# A nanobody against a Paenibacillus toxin domain

The target is a polymorphic toxin type 35 domain-containing protein from Paenibacillus, and the sequence used may be just one domain of it. The site combines a helical face, the edge of a nearby strand and the adjoining loops. All structures and outcomes here are computational predictions, judged at the interface and never measured.

Target sequence: MFKRYESHVFSADHIKDGIMKLGKDRQLIFSSITEKIGSVDSSKFKQGSNQMHTKINGYDVTIRFYVNENGTVINVNTFMGTADRVIGNLIK

Starting nanobody: QVQLVESGGGLVQPGGSLRLSCAASGSIGRVVSSGWYRQAPGKQRELVAHITSSGSTNYADSVKGRFTISRDNAKNTVYLQMNSLKPEDTAVYYCNELVFDSSTGDISNMEIYNSWGQGTQVTVSS

Structure prediction before any mutation:
Amino acid sequence: MFKRYESHVFSADHIKDGIMKLGKDRQLIFSSITEKIGSVDSSKFKQGSNQMHTKINGYDVTIRFYVNENGTVINVNTFMGTADRVIGNLIK
Amino acid sequence: QVQLVESGGGLVQPGGSLRLSCAASGSIGRVVSSGWYRQAPGKQRELVAHITSSGSTNYADSVKGRFTISRDNAKNTVYLQMNSLKPEDTAVYYCNELVFDSSTGDISNMEIYNSWGQGTQVTVSS
Repeated sequence: MFKRYESHVFSADHIKDGIMKLGKDRQLIFSSITEKIGSVDSSKFKQGSNQMHTKINGYDVTIRFYVNENGTVINVNTFMGTADRVIGNLIK
Repeated sequence: QVQLVESGGGLVQPGGSLRLSCAASGSIGRVVSSGWYRQAPGKQRELVAHITSSGSTNYADSVKGRFTISRDNAKNTVYLQMNSLKPEDTAVYYCNELVFDSSTGDISNMEIYNSWGQGTQVTVSS
């Protein structure tokens, strides 16, 4: 069972790791994340887990999201750094 | 909830120009990105051009300098201006949009809808 009541992007651990360096407020940071998702070739999304590595405001970040059966992007999560582990489909 | 309809395809001679349009309708949230893809018979679908909500553009090497993507936010329409057309540009062209749905007001539960049009045929032939 998985809950979507809290955003993992702005978790206490992510804030400690510097997620707020990505922008001046949470709304700008989320807009930057969605812009990065939109900047890649969306035909490379696969149903299920997807992961991408990019830079926001000069910092390396890892973006993970799920694509459901309707093609909708949900459960967006982002954290500082380039993750060594790939969960699901790595978008290049 | 967003429907995309392409138009502007057709038959054109090499060296000619076409302008494709992609009109979005329905429950339109905030557009994250818009793009044009193409698929020729027997080939995989490939990205031609895309534009983000901030106006950043990206083009396939094969069309750079010849094609221009643009977006008219007032009309919810994205365009692909195709100049100096070549026979290898012959394909069905598909519009794609990623649309952020913020209807809940909760930024942490956002959904991004990935919508595709049905395609418009472009044929470049003498």

Numbering runs sequentially along each chain and follows no antibody scheme. The nanobody's CDR1 and CDR2 meet the helical face around target T34 to S39, its framework covers target D41 to S43, and CDR3 reaches from target F30 to the strand at T72 to I74. Each round alters the nanobody and compares the result with the incumbent, the best design so far.

## CDR1 and the strand edge

The binder bearing S33D is predicted to engage the target far less tightly than the incumbent does. Binder S33 lies against target G38 and hydrogen-bonds to its backbone, whereas the aspartate variant yields no trustworthy complex. A larger, charged group probably cannot fit so near the helix backbone.

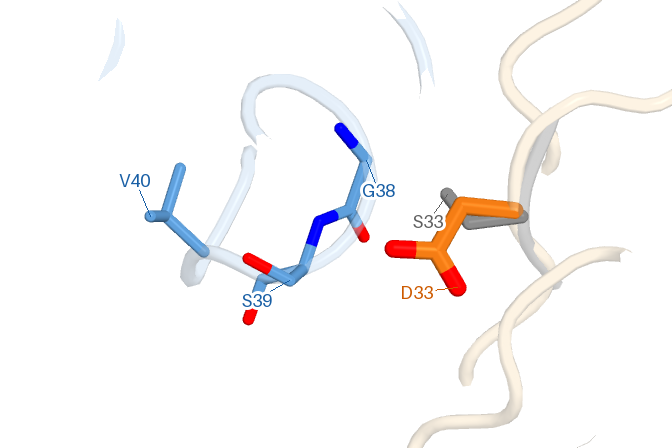
S33D laid onto the earlier pose near target G38, S39 and V40, with the old side chain gray, the new one orange and target residues blue. Throughout, dashed lines are the polar contacts of just the one model drawn; the text goes by what most predictions agree on, which may be fewer bonds.

For V32F/I112L, predicted binding deteriorates sharply, and again the binder finds no reliable placement. In the incumbent, V32 rests on target T34, while I112 nestles against target I37 and V73 and pairs backbone to backbone with V73. Both changes replace a beta-branched side chain, and either could spoil the fit.

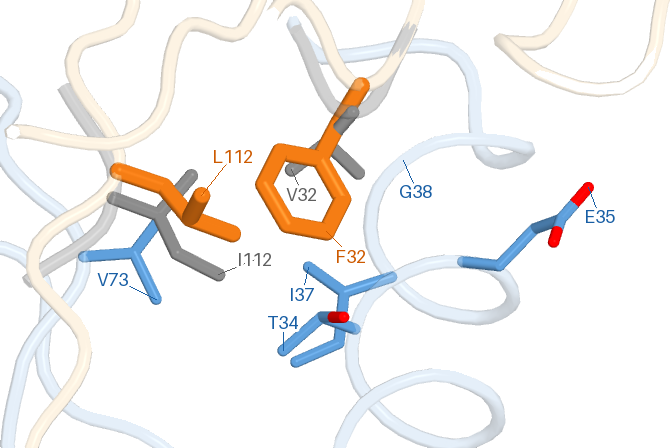
V32F/I112L with target T34, I37 and V73.

## The CDR3 loop around target F30

If F100Y/S108L is made, binding is likely to be comparable, so the incumbent stays. Binder L108 leans on target E6 and F30, where serine only brushed S7 and F30. Position 100 makes no lasting contact with either ring. Binder H50 also gains a hydrogen bond to the target G38 backbone, but the new contacts bring no net benefit.

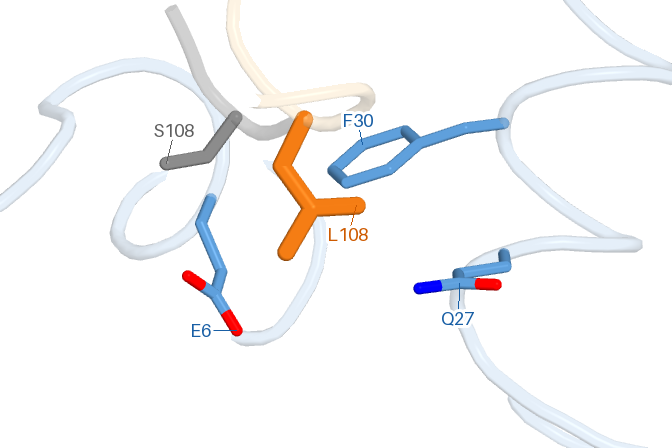
S108L with target E6, Q27 and F30, the old binder laid onto the new pose.

With F100Y alone, the modelled binder takes hold of the target more readily and becomes the incumbent. The tyrosine now settles against target F30 and T34, which the phenylalanine never steadily reached. Its hydroxyl may favor a ring position at the boundary between interface and water. The previous round suggests that this benefit depends on the rest of the loop.

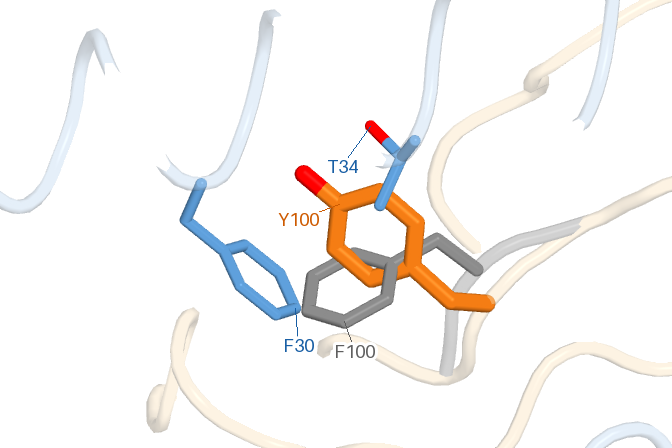
F100Y with target F30 and T34.

With I107V in place, predicted binding is about the same, and the incumbent keeps isoleucine. The binder side chain trades contact with target Q27 for contact with F30. Either branched hydrophobic residue seems adequate here.

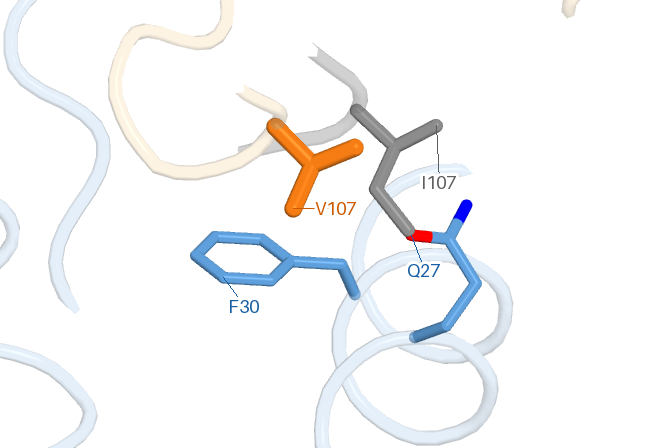
I107V with target Q27 and F30.

The binder bearing S108V is expected to hold the target far less tightly. Serine grazed target Y5, but valine grazes T72, and the whole pose shifts. Binder D106 moves onto target T72 and I74, and binder I107 onto T34. Meanwhile binder V32 leaves T34, and framework Y37 loses its hydrogen bonds to target S42. Branching next to the backbone may reshape the loop, at a cost to distant contacts.

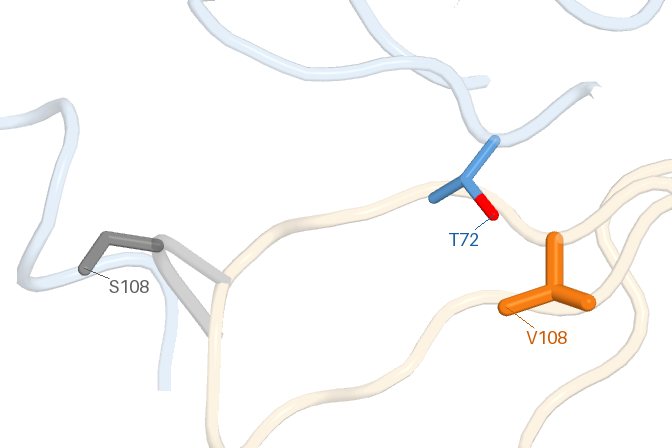
S108V with target T72, the old binder laid onto the new pose.

## CDR1 and CDR3 along the helix and loops

For V32I/S33A, predicted binding improves, and both changes are carried forward. Binder I32 keeps the contact with target T34 using a slightly larger side chain. Binder A33 still sits against target G38 but gives up serine's hydrogen bond. Glycine leaves an open patch on a helix that a methyl group could cover neatly, though this round cannot divide the credit.

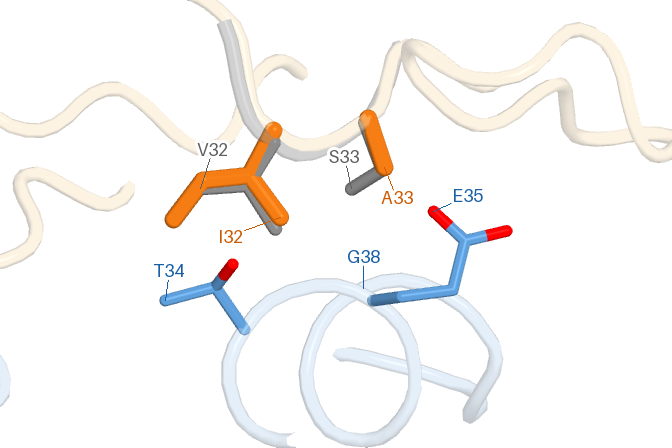
V32I/S33A with target T34, E35 and G38.

If D101N/S108D is made, binding is likely to be better, and this variant takes over as incumbent. Binder position 101 has no persistent target contact before or after. At 108, serine lay against target K3 and E6, while aspartate lightly touches S7, H8, V9 and V76. The pair moves a negative charge along CDR3, but such faint contacts do not explain the gain.

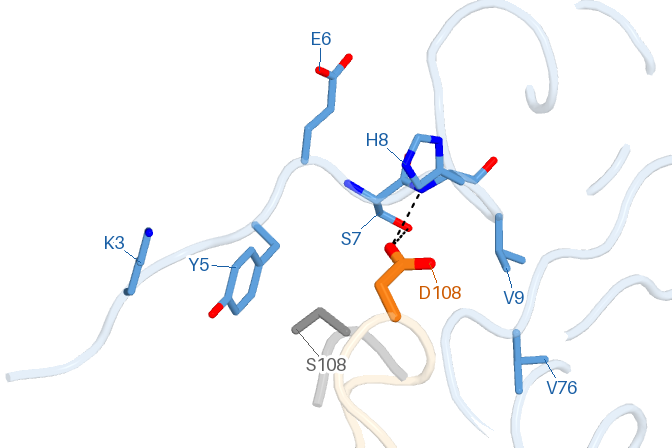
S108D with target K3, E6, S7, H8, V9 and V76.

Given I32W/I112F, the binder is predicted to bind far less readily, with no credible docking arrangement. The incumbent's isoleucines fit against target T34 and against I37 and V73, respectively. Aromatic rings may be too bulky for one or both spots. As with V32F/I112L, the same positions change together, so neither can be singled out.

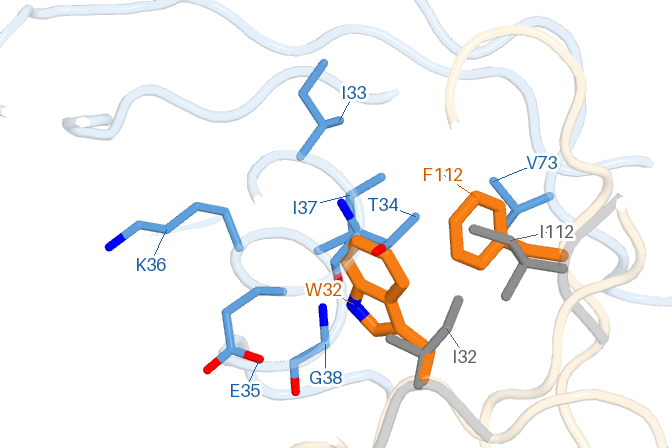
I32W/I112F laid onto the earlier pose, with target T34, I37 and V73.

With H50F/D108E in place, predicted binding is far weaker and the complex is left uncertain. Binder H50 had rested on target S39, and D108 had skimmed the S7 to V9 loop and V76. Phenylalanine removes hydrogen-bonding ability beside a polar surface, while glutamate carries the charge farther out. Either could be responsible.

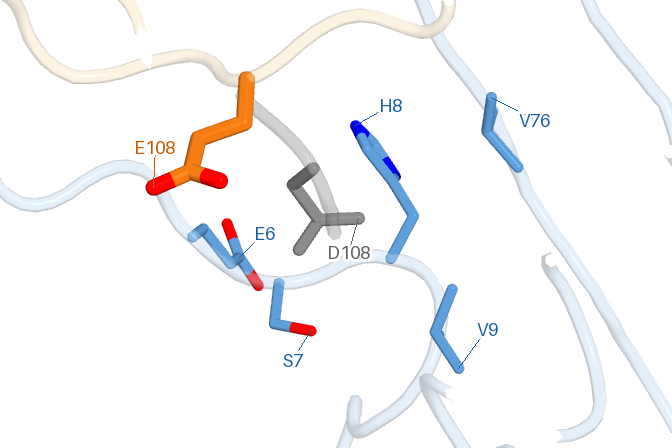
D108E laid onto the earlier pose, with target S7, H8, V9 and V76.

The binder bearing G105L/D108P engages the target less tightly in the prediction. Binder L105 covers target Q27 and F30, where glycine hardly reached F30, and P108 turns from the S7 to V9 loop toward target F2 and K3. Losing a flexible glycine and adding a rigid proline may strain CDR3 more than the new packing repays.

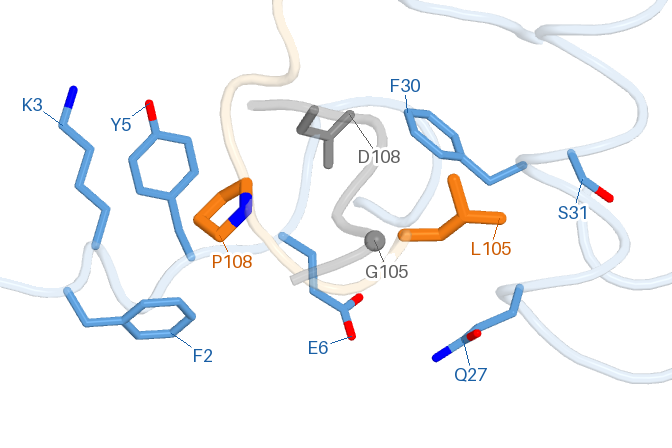
G105L/D108P with target F2, K3, Q27 and F30, the old binder laid onto the new pose.

For the double reversion A33S/Y100F, predicted binding deteriorates. Serine regains its hydrogen bond to the target G38 backbone, but binder position 100 lets go of target F30. Elsewhere, binder L98 gains contact with target I37 and binder L47 loses D41. The result agrees with the earlier gain from tyrosine alone, leaving alanine's own contribution unresolved.

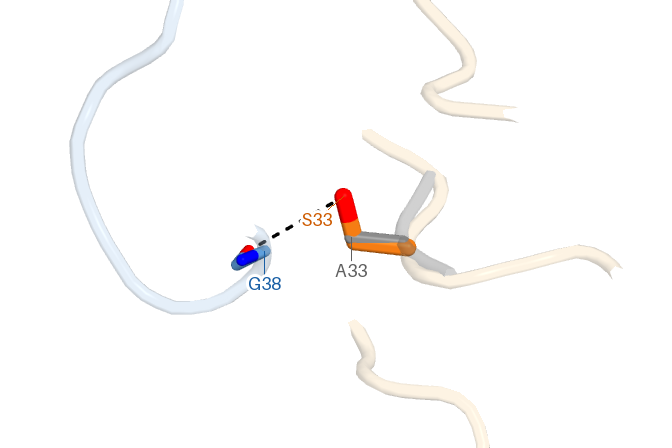
A33S with target G38.

If I112N/N114T is made, binding is likely to be far poorer, and no dependable pose emerges. Binder N114 only skirted target S42, F45 and G71, so suspicion falls mainly on I112. Asparagine would put a polar amide against the hydrophobic target I37 and V73, though the threonine could also contribute.

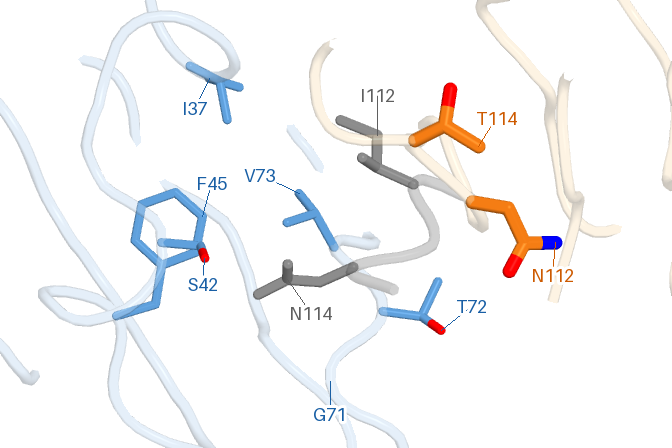
I112N/N114T with target I37, S42, F45, G71 and V73.

## CDR2 beside target E35 to S39

Carrying H50N/N58K, the modelled binder binds more readily and replaces the incumbent. Binder N50 hydrogen-bonds to the target G38 backbone, where histidine had leaned on S39. Binder K58 just reaches S39, whereas asparagine had no steady contact. Framework Y37 loses its packing against target D41. A compact amide plausibly suits the exposed backbone, although the lysine may help too.

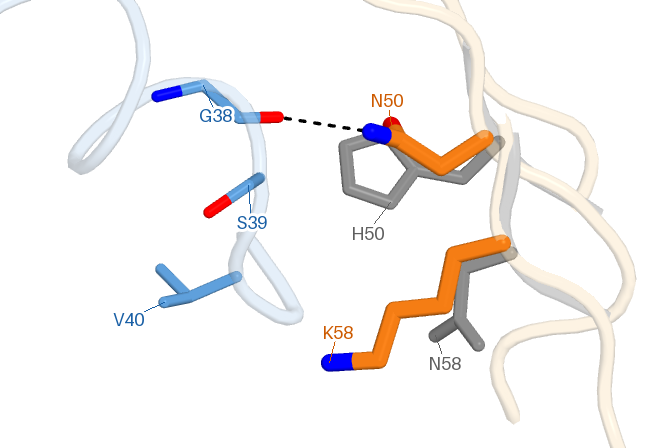
H50N/N58K with target G38, S39 and V40.

With N50H/S54Y in place, predicted binding is weaker. Histidine keeps the bond to target G38 and touches S39 again, and binder Y37 returns to target D41. However, binder Y54 merely lies against target E35, where serine made a hydrogen bond, and binder T52 loses its packing on E35. Disturbing the small hydroxyl residues around that glutamate is a plausible cause, though the histidine is not tested separately.

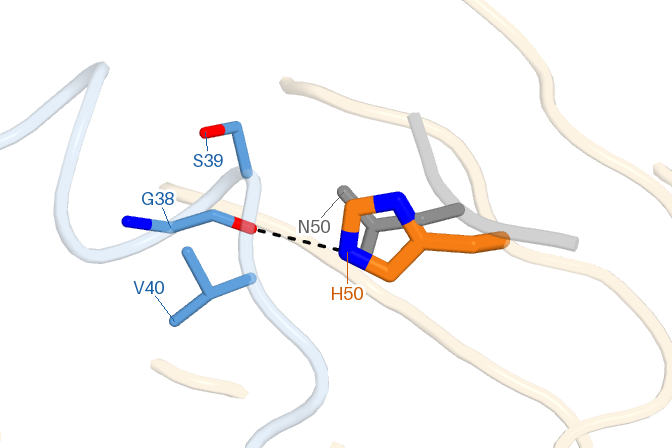
N50H with target G38, S39 and V40.

## CDR3 at target S42 and H8

The binder bearing L98K/N114D is predicted to engage the target less tightly. Leucine sat against target I37, S42 and F45. Lysine keeps F45, loses I37, reaches G38, and hydrogen-bonds to S42 and the V40 backbone. Binder D114 turns a glancing contact into a hydrogen bond with S42. Binder Y37 gains packing on S42 and D108 on S7, but framework Y37 and W116 both come off target S43. The added bonds may not repay burying charges and losing that packing.

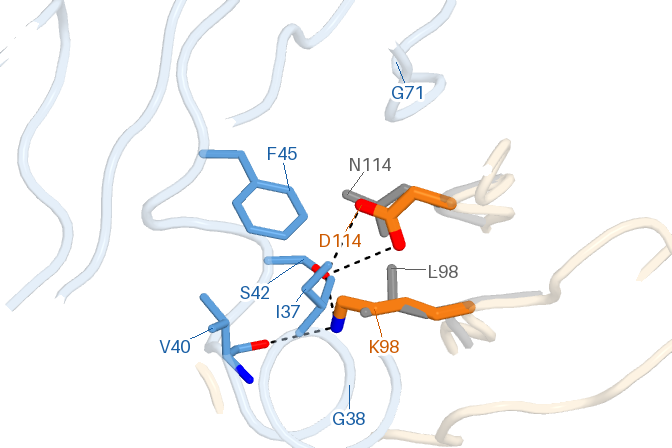
L98K/N114D with target I37, G38, V40, S42 and F45.

For D108L, predicted binding deteriorates. In the current incumbent, binder D108 lies against target H8 and hydrogen-bonds to both H8 and the V9 backbone. Leucine cannot make these side-chain bonds and rests on target E6 instead. Because this change stands alone, it supports a real preference for aspartate over leucine in the model, probably through those bonds.

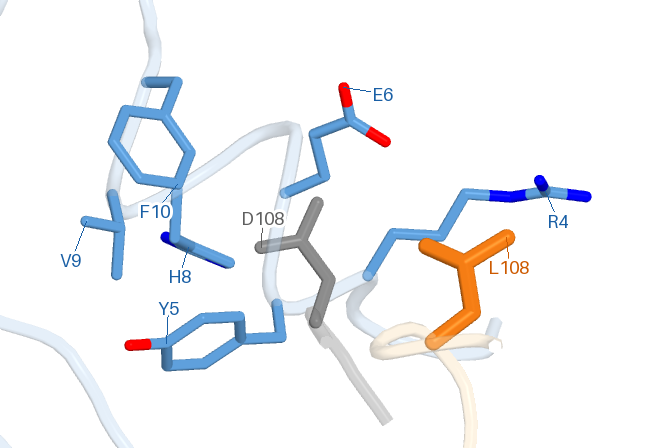
D108L with target E6, H8 and V9.

## The whole interface

The best design overall comes from the H50N/N58K round and carries V32I/S33A/H50N/N58K/F100Y/D101N/S108D. Its predicted binding is far better than the starting nanobody's, and its modelled interface is confident.

Final nanobody: QVQLVESGGGLVQPGGSLRLSCAASGSIGRVIASGWYRQAPGKQRELVANITSSGSTKYADSVKGRFTISRDNAKNTVYLQMNSLKPEDTAVYYCNELVYNSSTGDIDNMEIYNSWGQGTQVTVSS

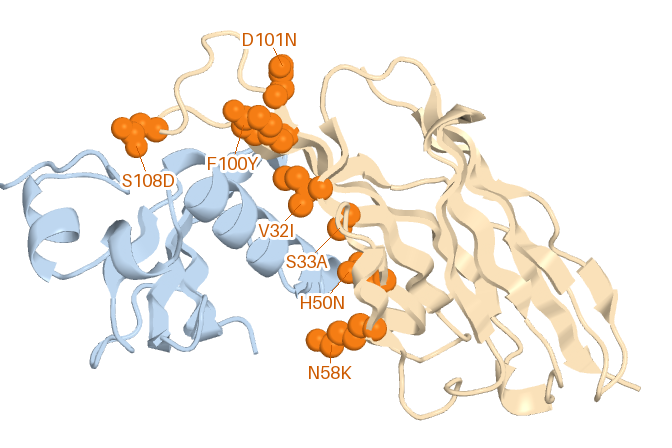
The final complex, with the target pale blue, the binder pale orange and side chains that differ from the start as orange spheres.

The predictions favor hydrophobic cover over the middle of the site. Binder I112 meets target I37 and V73 while pairing with the strand, and L98 covers I37 and F45. Binder Y100, M110 and I107 gather around target F30, with valine also tolerated at 107. On the helix, they favor a branched aliphatic residue at binder 32 against T34 and a small one at 33 against G38.

Around that core, they favor compact polar partners: binder T52 and S54 for target E35, N50 for the G38 backbone, N96 for S42, and D108 for H8 and V9. The framework belongs to the interface too, with Y37 bonding to target S42, L47 against D41, and Y37 and W116 against S43.

The clearest things to avoid are aspartate at binder 33 and valine or, in the final design, leucine at 108. Paired changes also argue against aromatics at 32, replacing I112, charge at 98, bulk at 54 and stiffening CDR3, though none of these is isolated. Extra contacts alone do not improve predicted binding, so each is best weighed against the contacts it displaces.